# Fitting a minibinder to a strand edge of Coxiella 8-oxo-dGTP diphosphatase

The exposed edge of a β-strand poses a mixed chemical problem. Its backbone offers hydrogen bonds in fixed directions, while the side chains around it form a patchwork of nonpolar and charged surfaces. A 64-residue minibinder faced such a site on 8-oxo-dGTP diphosphatase from Coxiella. All structures and binding outcomes described here were predicted by computer, and none was measured in an assay.

Target sequence: MSRKIKLVSVAVGIIINPQNEVLVSLRPKQAIQGNLWEFPGGKIEVFEDSYQALCRELKEEVDLTVIAAEAIMKVQHCYDDYEVTLEAWRVIKFKGEARGLEGQRIRWMPIENISELPFLEANQVIINYLQQDIITQ

Starting binder: SKRIIYFRLPALDENDFPFMKEILAEFGGNLEEFFKALARQNKVSVEEVEKTFYRIKEKYEAKQ

Here is the predicted structure of the unmutated complex.
Amino acid sequence: MSRKIKLVSVAVGIIINPQNEVLVSLRPKQAIQGNLWEFPGGKIEVFEDSYQALCRELKEEVDLTVIAAEAIMKVQHCYDDYEVTLEAWRVIKFKGEARGLEGQRIRWMPIENISELPFLEANQVIINYLQQDIITQ
Amino acid sequence: SKRIIYFRLPALDENDFPFMKEILAEFGGNLEEFFKALARQNKVSVEEVEKTFYRIKEKYEAKQ
Repeated sequence: MSRKIKLVSVAVGIIINPQNEVLVSLRPKQAIQGNLWEFPGGKIEVFEDSYQALCRELKEEVDLTVIAAEAIMKVQHCYDDYEVTLEAWRVIKFKGEARGLEGQRIRWMPIENISELPFLEANQVIINYLQQDIITQ
Repeated sequence: SKRIIYFRLPALDENDFPFMKEILAEFGGNLEEFFKALARQNKVSVEEVEKTFYRIKEKYEAKQ
């Protein structure tokens, strides 16, 4: 009997400050894939679209109010029991000062140094995109 | 190739008006297309977007 594959969509925010640092957060030790860094975001719920989820999650997790954003990519990543669609948004303009409202560590990380962090595998494609954009400019 | 920039309409205030003008310029100054885009993104009527835009504009100008 084949196992059913759960399909999950997640919105994440790519938030870059004037110093070319991207906001990252540390997954709790007890979470699935704990102690790995990730881009802030969360599951897209049935009552919302990807942009709504982005805005809600960034306010809830890091206390940032999104003013404007642009969708940059969708990434599929397969786990044993799940297929995740990761929807990445470049946050063009926001208000507030980032804080870890859920007790998680957050960090502004220089984009050229992201590879020094143990990072969630599904997010690696986004990291490559960010580092490629820096190199070509 | 056109960029599609999403705005969060409830989060806009008069201090955002200069930024809104920058994005409007990317629409070639076309208010109709700009309002339609914002209406789709925020799932509201074009009329609601128009009201919000001019309210923000008036508040911004009153502060200048």

In the starting model, binder residues Y6, F7 and R8 formed a strand alongside target residues I67 to A69. The binder's first helix lay near target I92, K93 and K95, and its loops reached target D49 and E70. Each variant carried one replacement in the binder and was compared with the current lead, the best design up to that point.

## The central strand and its flanks

The first replacement, R3->V, changed a loop arginine that lay against target E70 and formed a salt bridge with it. The variant ranked lower than the starting design. Valine only grazed E70, probably because a short, neutral side chain offered neither the reach nor the charge to engage the glutamate.

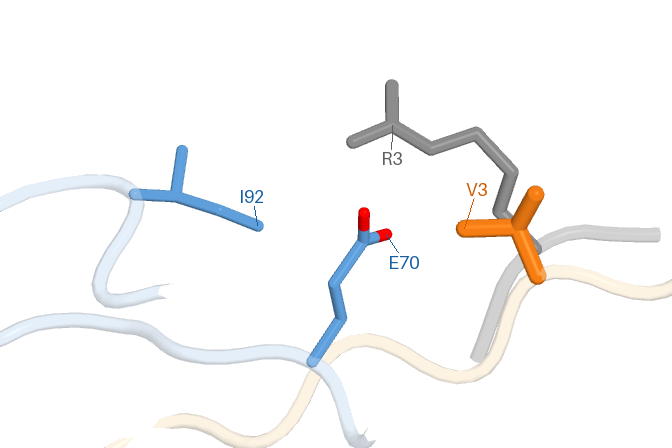
R3->V near target E70 and I92, with the old side chain in gray, the new one in orange and target residues in blue. In every panel, a dashed line is a polar contact in that particular model; the discussion ignores those that don't recur across predictions.

In the first helix, F19->H replaced a phenylalanine that rested on target A68, I92 and K93. The predicted effect was strongly negative. No reliable bound arrangement emerged, so there were no new contacts to interpret, but the smaller, more polar ring may have suited this largely hydrocarbon patch poorly.

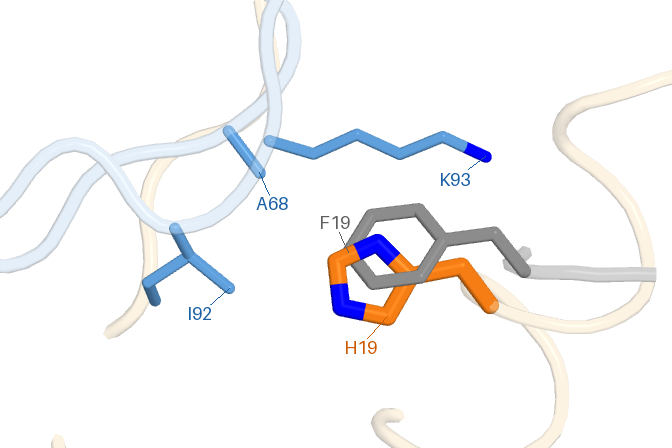
F19->H beside target A68, I92 and K93.

Y6->L altered the binder strand, where tyrosine touched target Y51 and W89 and made backbone hydrogen bonds to Y51 and A69. It was predicted to destabilize the complex, and the binder's placement became uncertain. Since leucine is also hydrophobic, the site may have depended on the breadth of a flat ring.

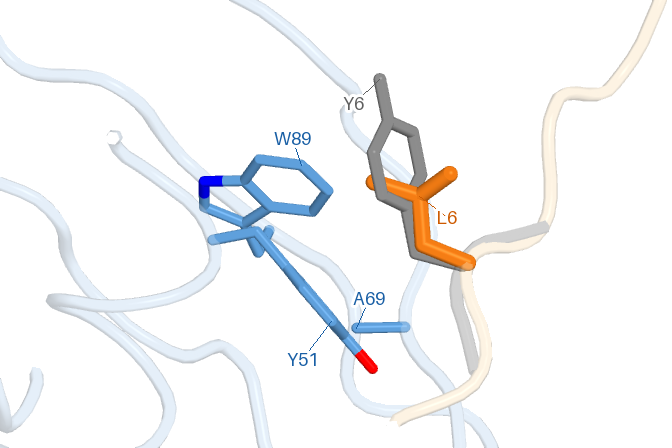
Y6->L with target Y51, A69 and W89.

F19->D put an acid in place of the ring covering target A68, I92 and K93. This variant ranked lower, though the drop was smaller than with histidine. Aspartate gave up the nonpolar contacts and formed a salt bridge with K93, which plausibly repaid part of the loss.

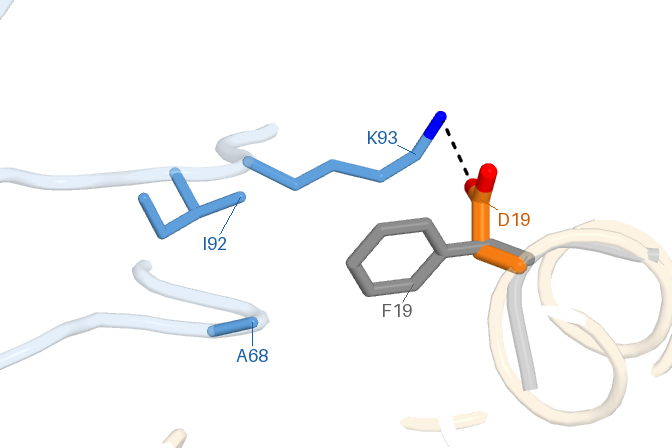
F19->D facing target A68, I92 and K93.

K43->H exchanged a loop lysine that had formed a salt bridge with target D49. The predicted effect was positive, and this variant became the current lead. Histidine hydrogen-bonded to D49 and also leaned against target Q52. The ring seemed to add surface contact while preserving a polar link, which can outweigh an exposed ion pair.

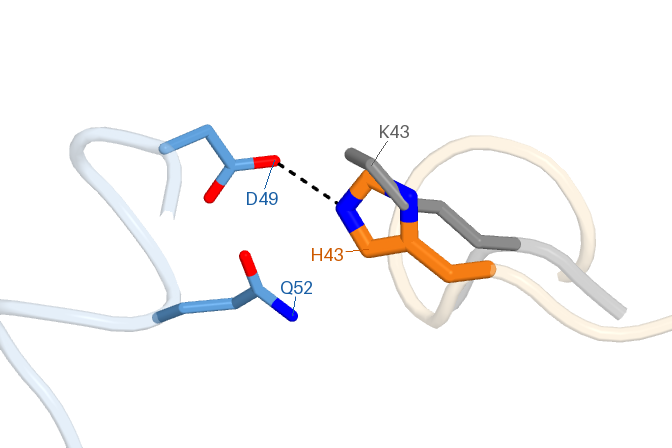
K43->H next to target D49 and Q52.

With H43 carried forward, R8->G removed a side chain that touched target C55, at a position whose backbone bonded to target Y51 and I67. The variant ranked far lower. Glycine kept those bonds, but the C55 contact vanished, as did the backbone hydrogen bonds from binder Y6 and F7 to Y51. Added flexibility may have loosened the neighboring stretch of strand.

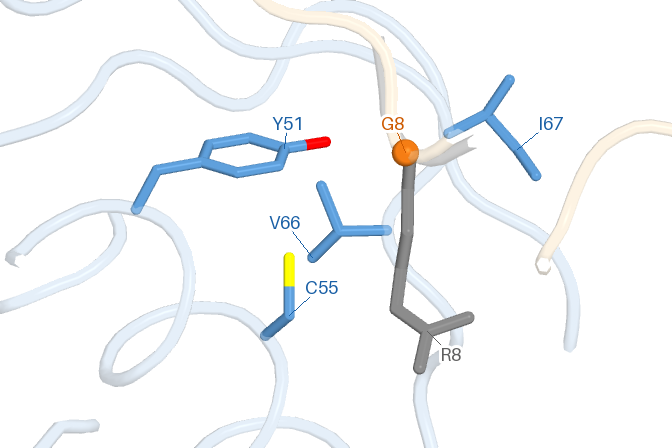
R8->G among target Y51, C55, V66 and I67.

R3->Y placed an aromatic ring where arginine had paired with target E70. The replacement was predicted to destabilize the complex. Tyrosine still lay against E70 but could not form a salt bridge. Together with the valine result, this suggested that position 3 needed positive charge more than bulk.

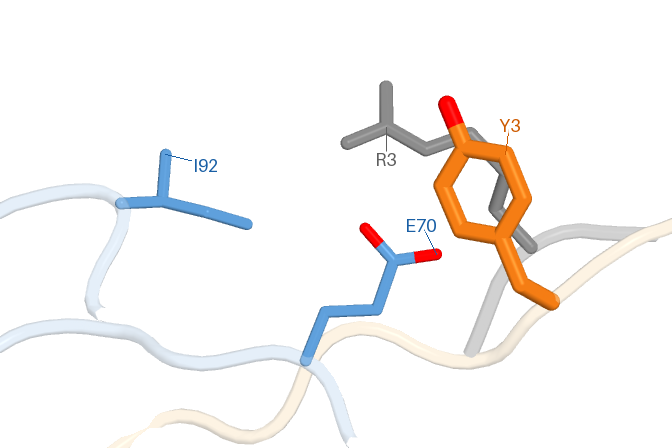
R3->Y near target E70 and I92.

N15->E introduced a negative charge in the first helix, where asparagine only brushed target K93. The ranking hardly moved, and the current lead was kept. Glutamate remained just as marginal to K93, a reminder that nearby opposite charges do not necessarily pair.

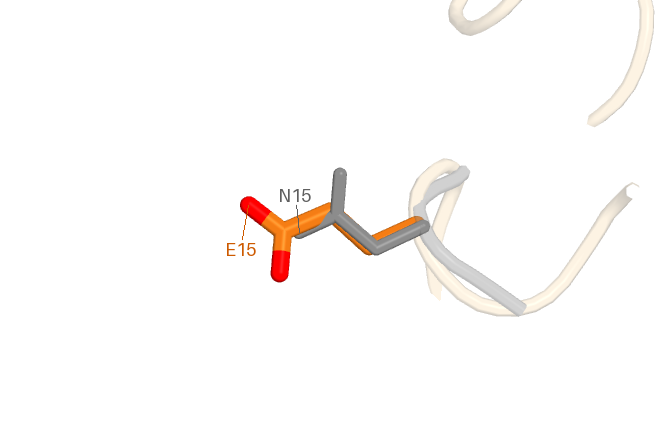
N15->E, with no target residue near enough to be shown.

## The binder strand and the adjoining nonpolar patch

Y6->K swapped the ring lying against target Y51 and W89 for a flexible, charged chain. The predicted effect was strongly negative, and the binder could not be placed with confidence. Leucine and lysine both lacked the ring, and lysine may also have paid for bringing a charge into a partly sheltered spot.

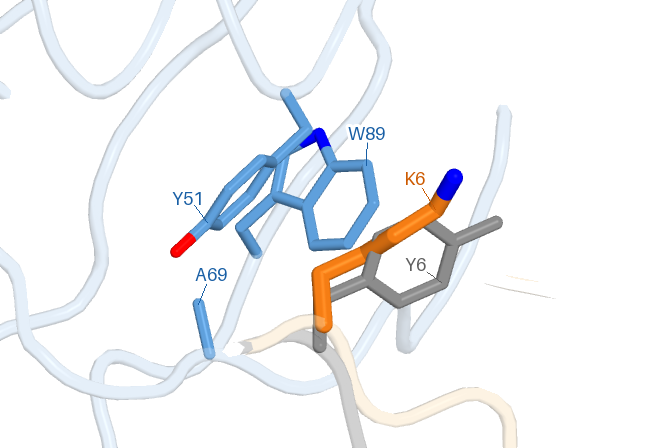
Y6->K with target Y51, A69 and W89.

Next along the strand came F7->H. Phenylalanine had made a backbone hydrogen bond to target Y51 and contacted target A68. The variant ranked far lower than the current lead. Histidine lost that bond and only skimmed Y51, I67 and A68, suggesting that a polar side chain here disturbed how the strand was seated.

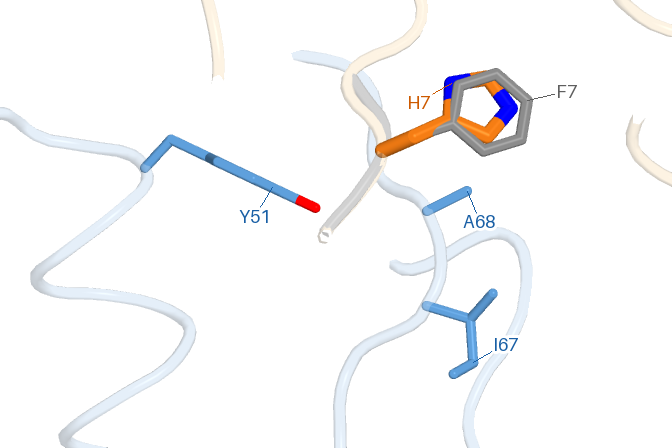
F7->H alongside target Y51, I67 and A68.

F19->K brought a positive charge to the helix position that covered target A68, I92 and K93. It was predicted to destabilize the complex greatly, and no dependable bound structure was obtained. Repulsion from K93 may have contributed, but the likelier thread linking histidine, aspartate and lysine was the loss of a large nonpolar ring.

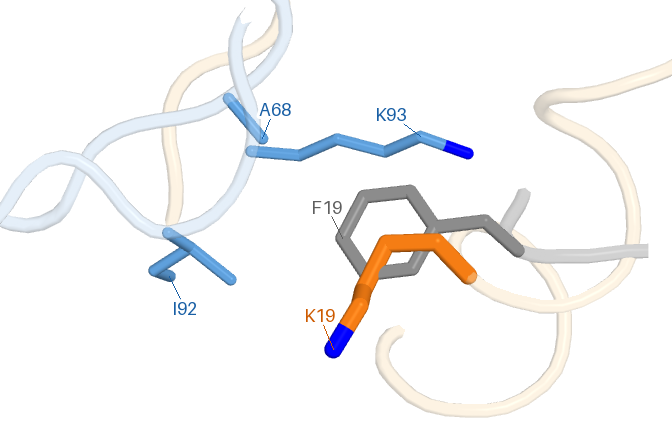
F19->K beside target A68, I92 and K93.

R8->N shortened and neutralized the strand residue that touched target C55 and bonded through its backbone to Y51 and I67. This variant ranked far higher and became the current lead, now carrying N8 and H43. Asparagine preserved those interactions, settled against I67 and added a hydrogen bond to the backbone of target V66. Its short amide apparently had the reach to extend the pairing along the strand edge, with less flexibility to surrender than arginine.

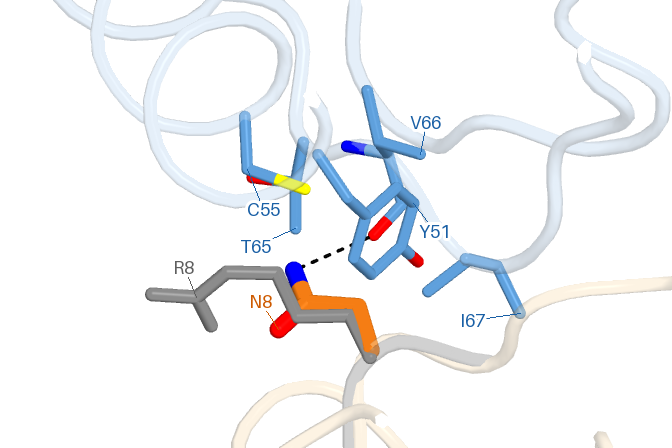
R8->N among target Y51, C55, T65, V66 and I67.

N8->V then replaced that amide, which contacted target C55 and I67 and bonded to V66, with a branched hydrocarbon. The predicted effect was strongly negative, so N8 stayed. Valine retained the backbone bonds and pressed against Y51, V66 and I67, but lost the V66 hydrogen bond and the C55 contact. Those particular interactions seemed to matter more than general nonpolar contact, and glycine had also failed to reach C55.

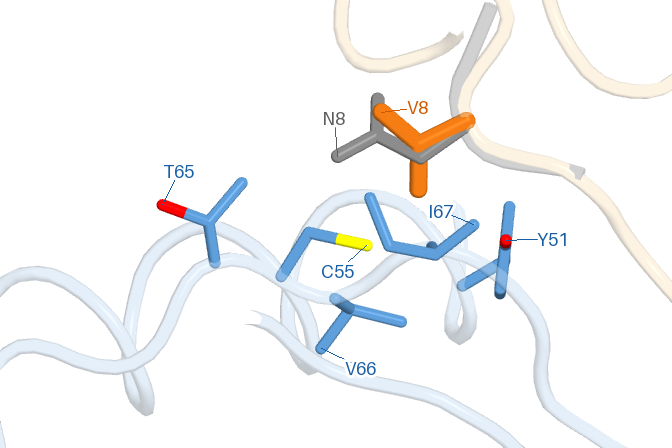
N8->V among target Y51, C55, T65, V66 and I67.

## The rim and the binder helices

I5->V trimmed a carbon from a loop residue that touched target E70 and I92 in the current lead. The predicted effect was neutral, and isoleucine was retained. Valine still met I92 but no longer E70, implying that the latter contact contributed little.

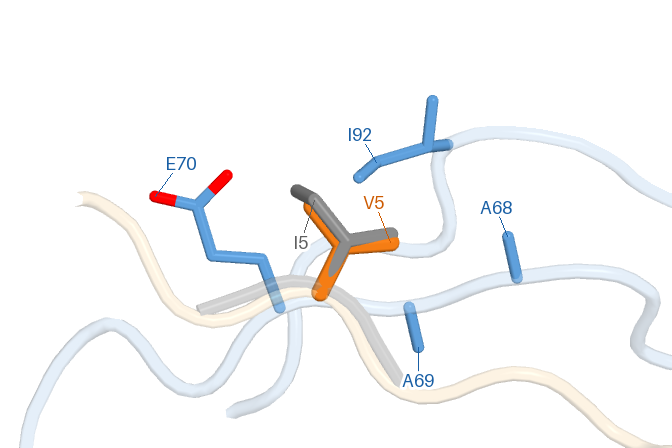
I5->V near target A68, A69, E70 and I92.

E48->K reversed a charge in the binder's third helix, where glutamate had no lasting contact with the target. The variant ranked about level with the current lead and was not adopted. Lysine found no steady partner either, so the charge was probably too remote to matter.

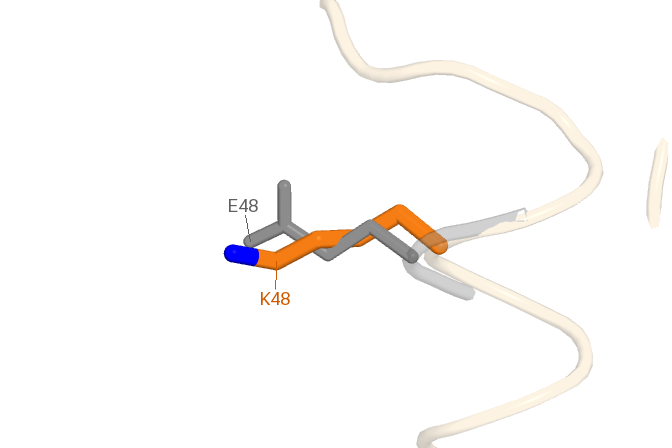
E48->K, with no target residue close enough to appear.

In the first helix, A25->E added length and charge to an alanine that made no consistent target contact. Predicted stability stayed much the same, and the current lead stood. The glutamate also stayed clear of the target and was presumably accommodated by solvent.

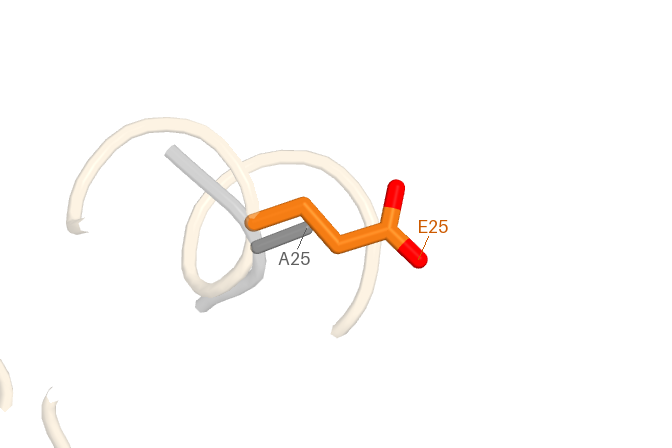
A25->E, with no target residue in drawing range.

N15->D converted the amide at the fringe of target K93 into an acid of similar size. The ranking was essentially unchanged, and N15 remained. Like glutamate before it, aspartate made only glancing contact with K93, so neither acid appeared well placed for a salt bridge.

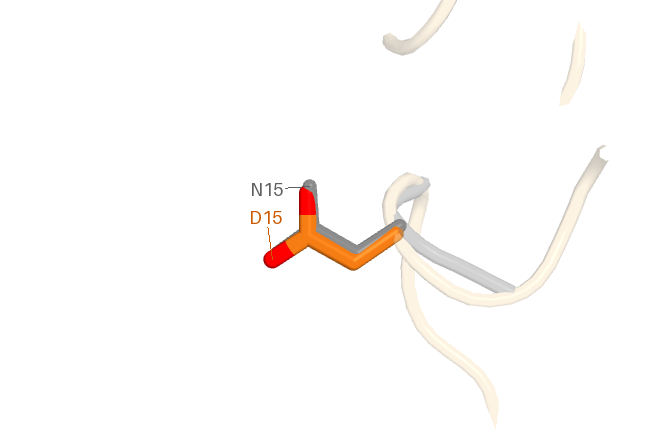
N15->D, with no target residue near enough to be drawn.

K21->M removed a charge from the first helix, at a lysine with no persistent partner on the target. It had no appreciable predicted effect and was not carried forward. Methionine likewise made no steady contact, so its nonpolar chain probably had no target surface to cover.

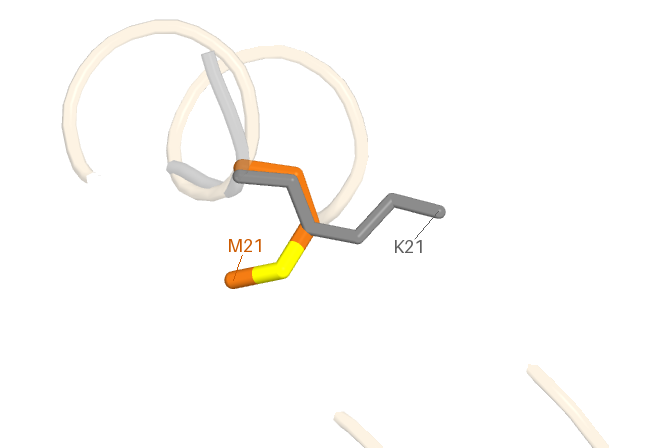
K21->M, with no target residue close enough to be included.

## The interface as a whole

The best design overall combined K43->H and R8->N. It ranked far higher than the starting binder, and its interface was predicted with confidence.

Final binder: SKRIIYFNLPALDENDFPFMKEILAEFGGNLEEFFKALARQNHVSVEEVEKTFYRIKEKYEAKQ

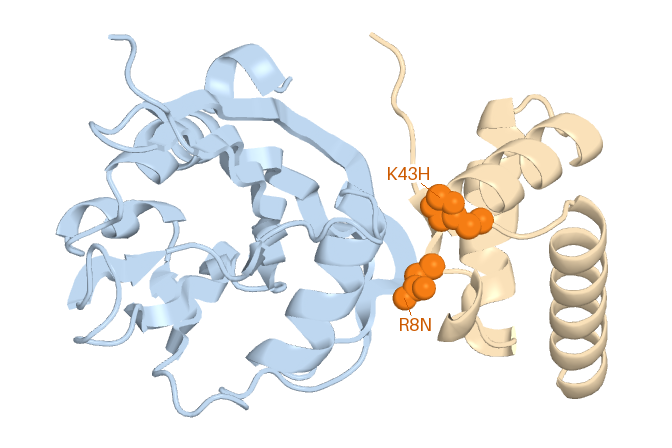
The whole final complex, with the target in pale blue, the binder in pale orange and the side chains changed by R8->N and K43->H as orange spheres.

The predictions favored a binder strand paired with target I67 and A69 and hydrogen-bonded to Y51. Within that strand, they preferred tyrosine at position 6 against target Y51 and W89, phenylalanine at position 7, and a short amide at position 8 that reached both C55 and the V66 backbone. Beside it, they favored a large nonpolar ring at binder position 19, over target A68, I92 and K93.

Around this core, the preferred side chains were a positive arginine at position 3 for target E70 and histidine at position 43 for target D49 and Q52. Binder D13 and D16 formed modelled salt bridges with target K95, and D16 also with K93, but neither was varied, so their importance remained untested. The replacements at binder positions 5, 15, 21, 25 and 48 made little difference.

The predictions argued against losing the ring at position 6, putting the tested polar residues at 7 or 19, using glycine or valine at 8, and neutralizing position 3. They favored keeping the aromatic core intact and bordering it with compact polar side chains that could both hydrogen-bond to the target and fit closely against it.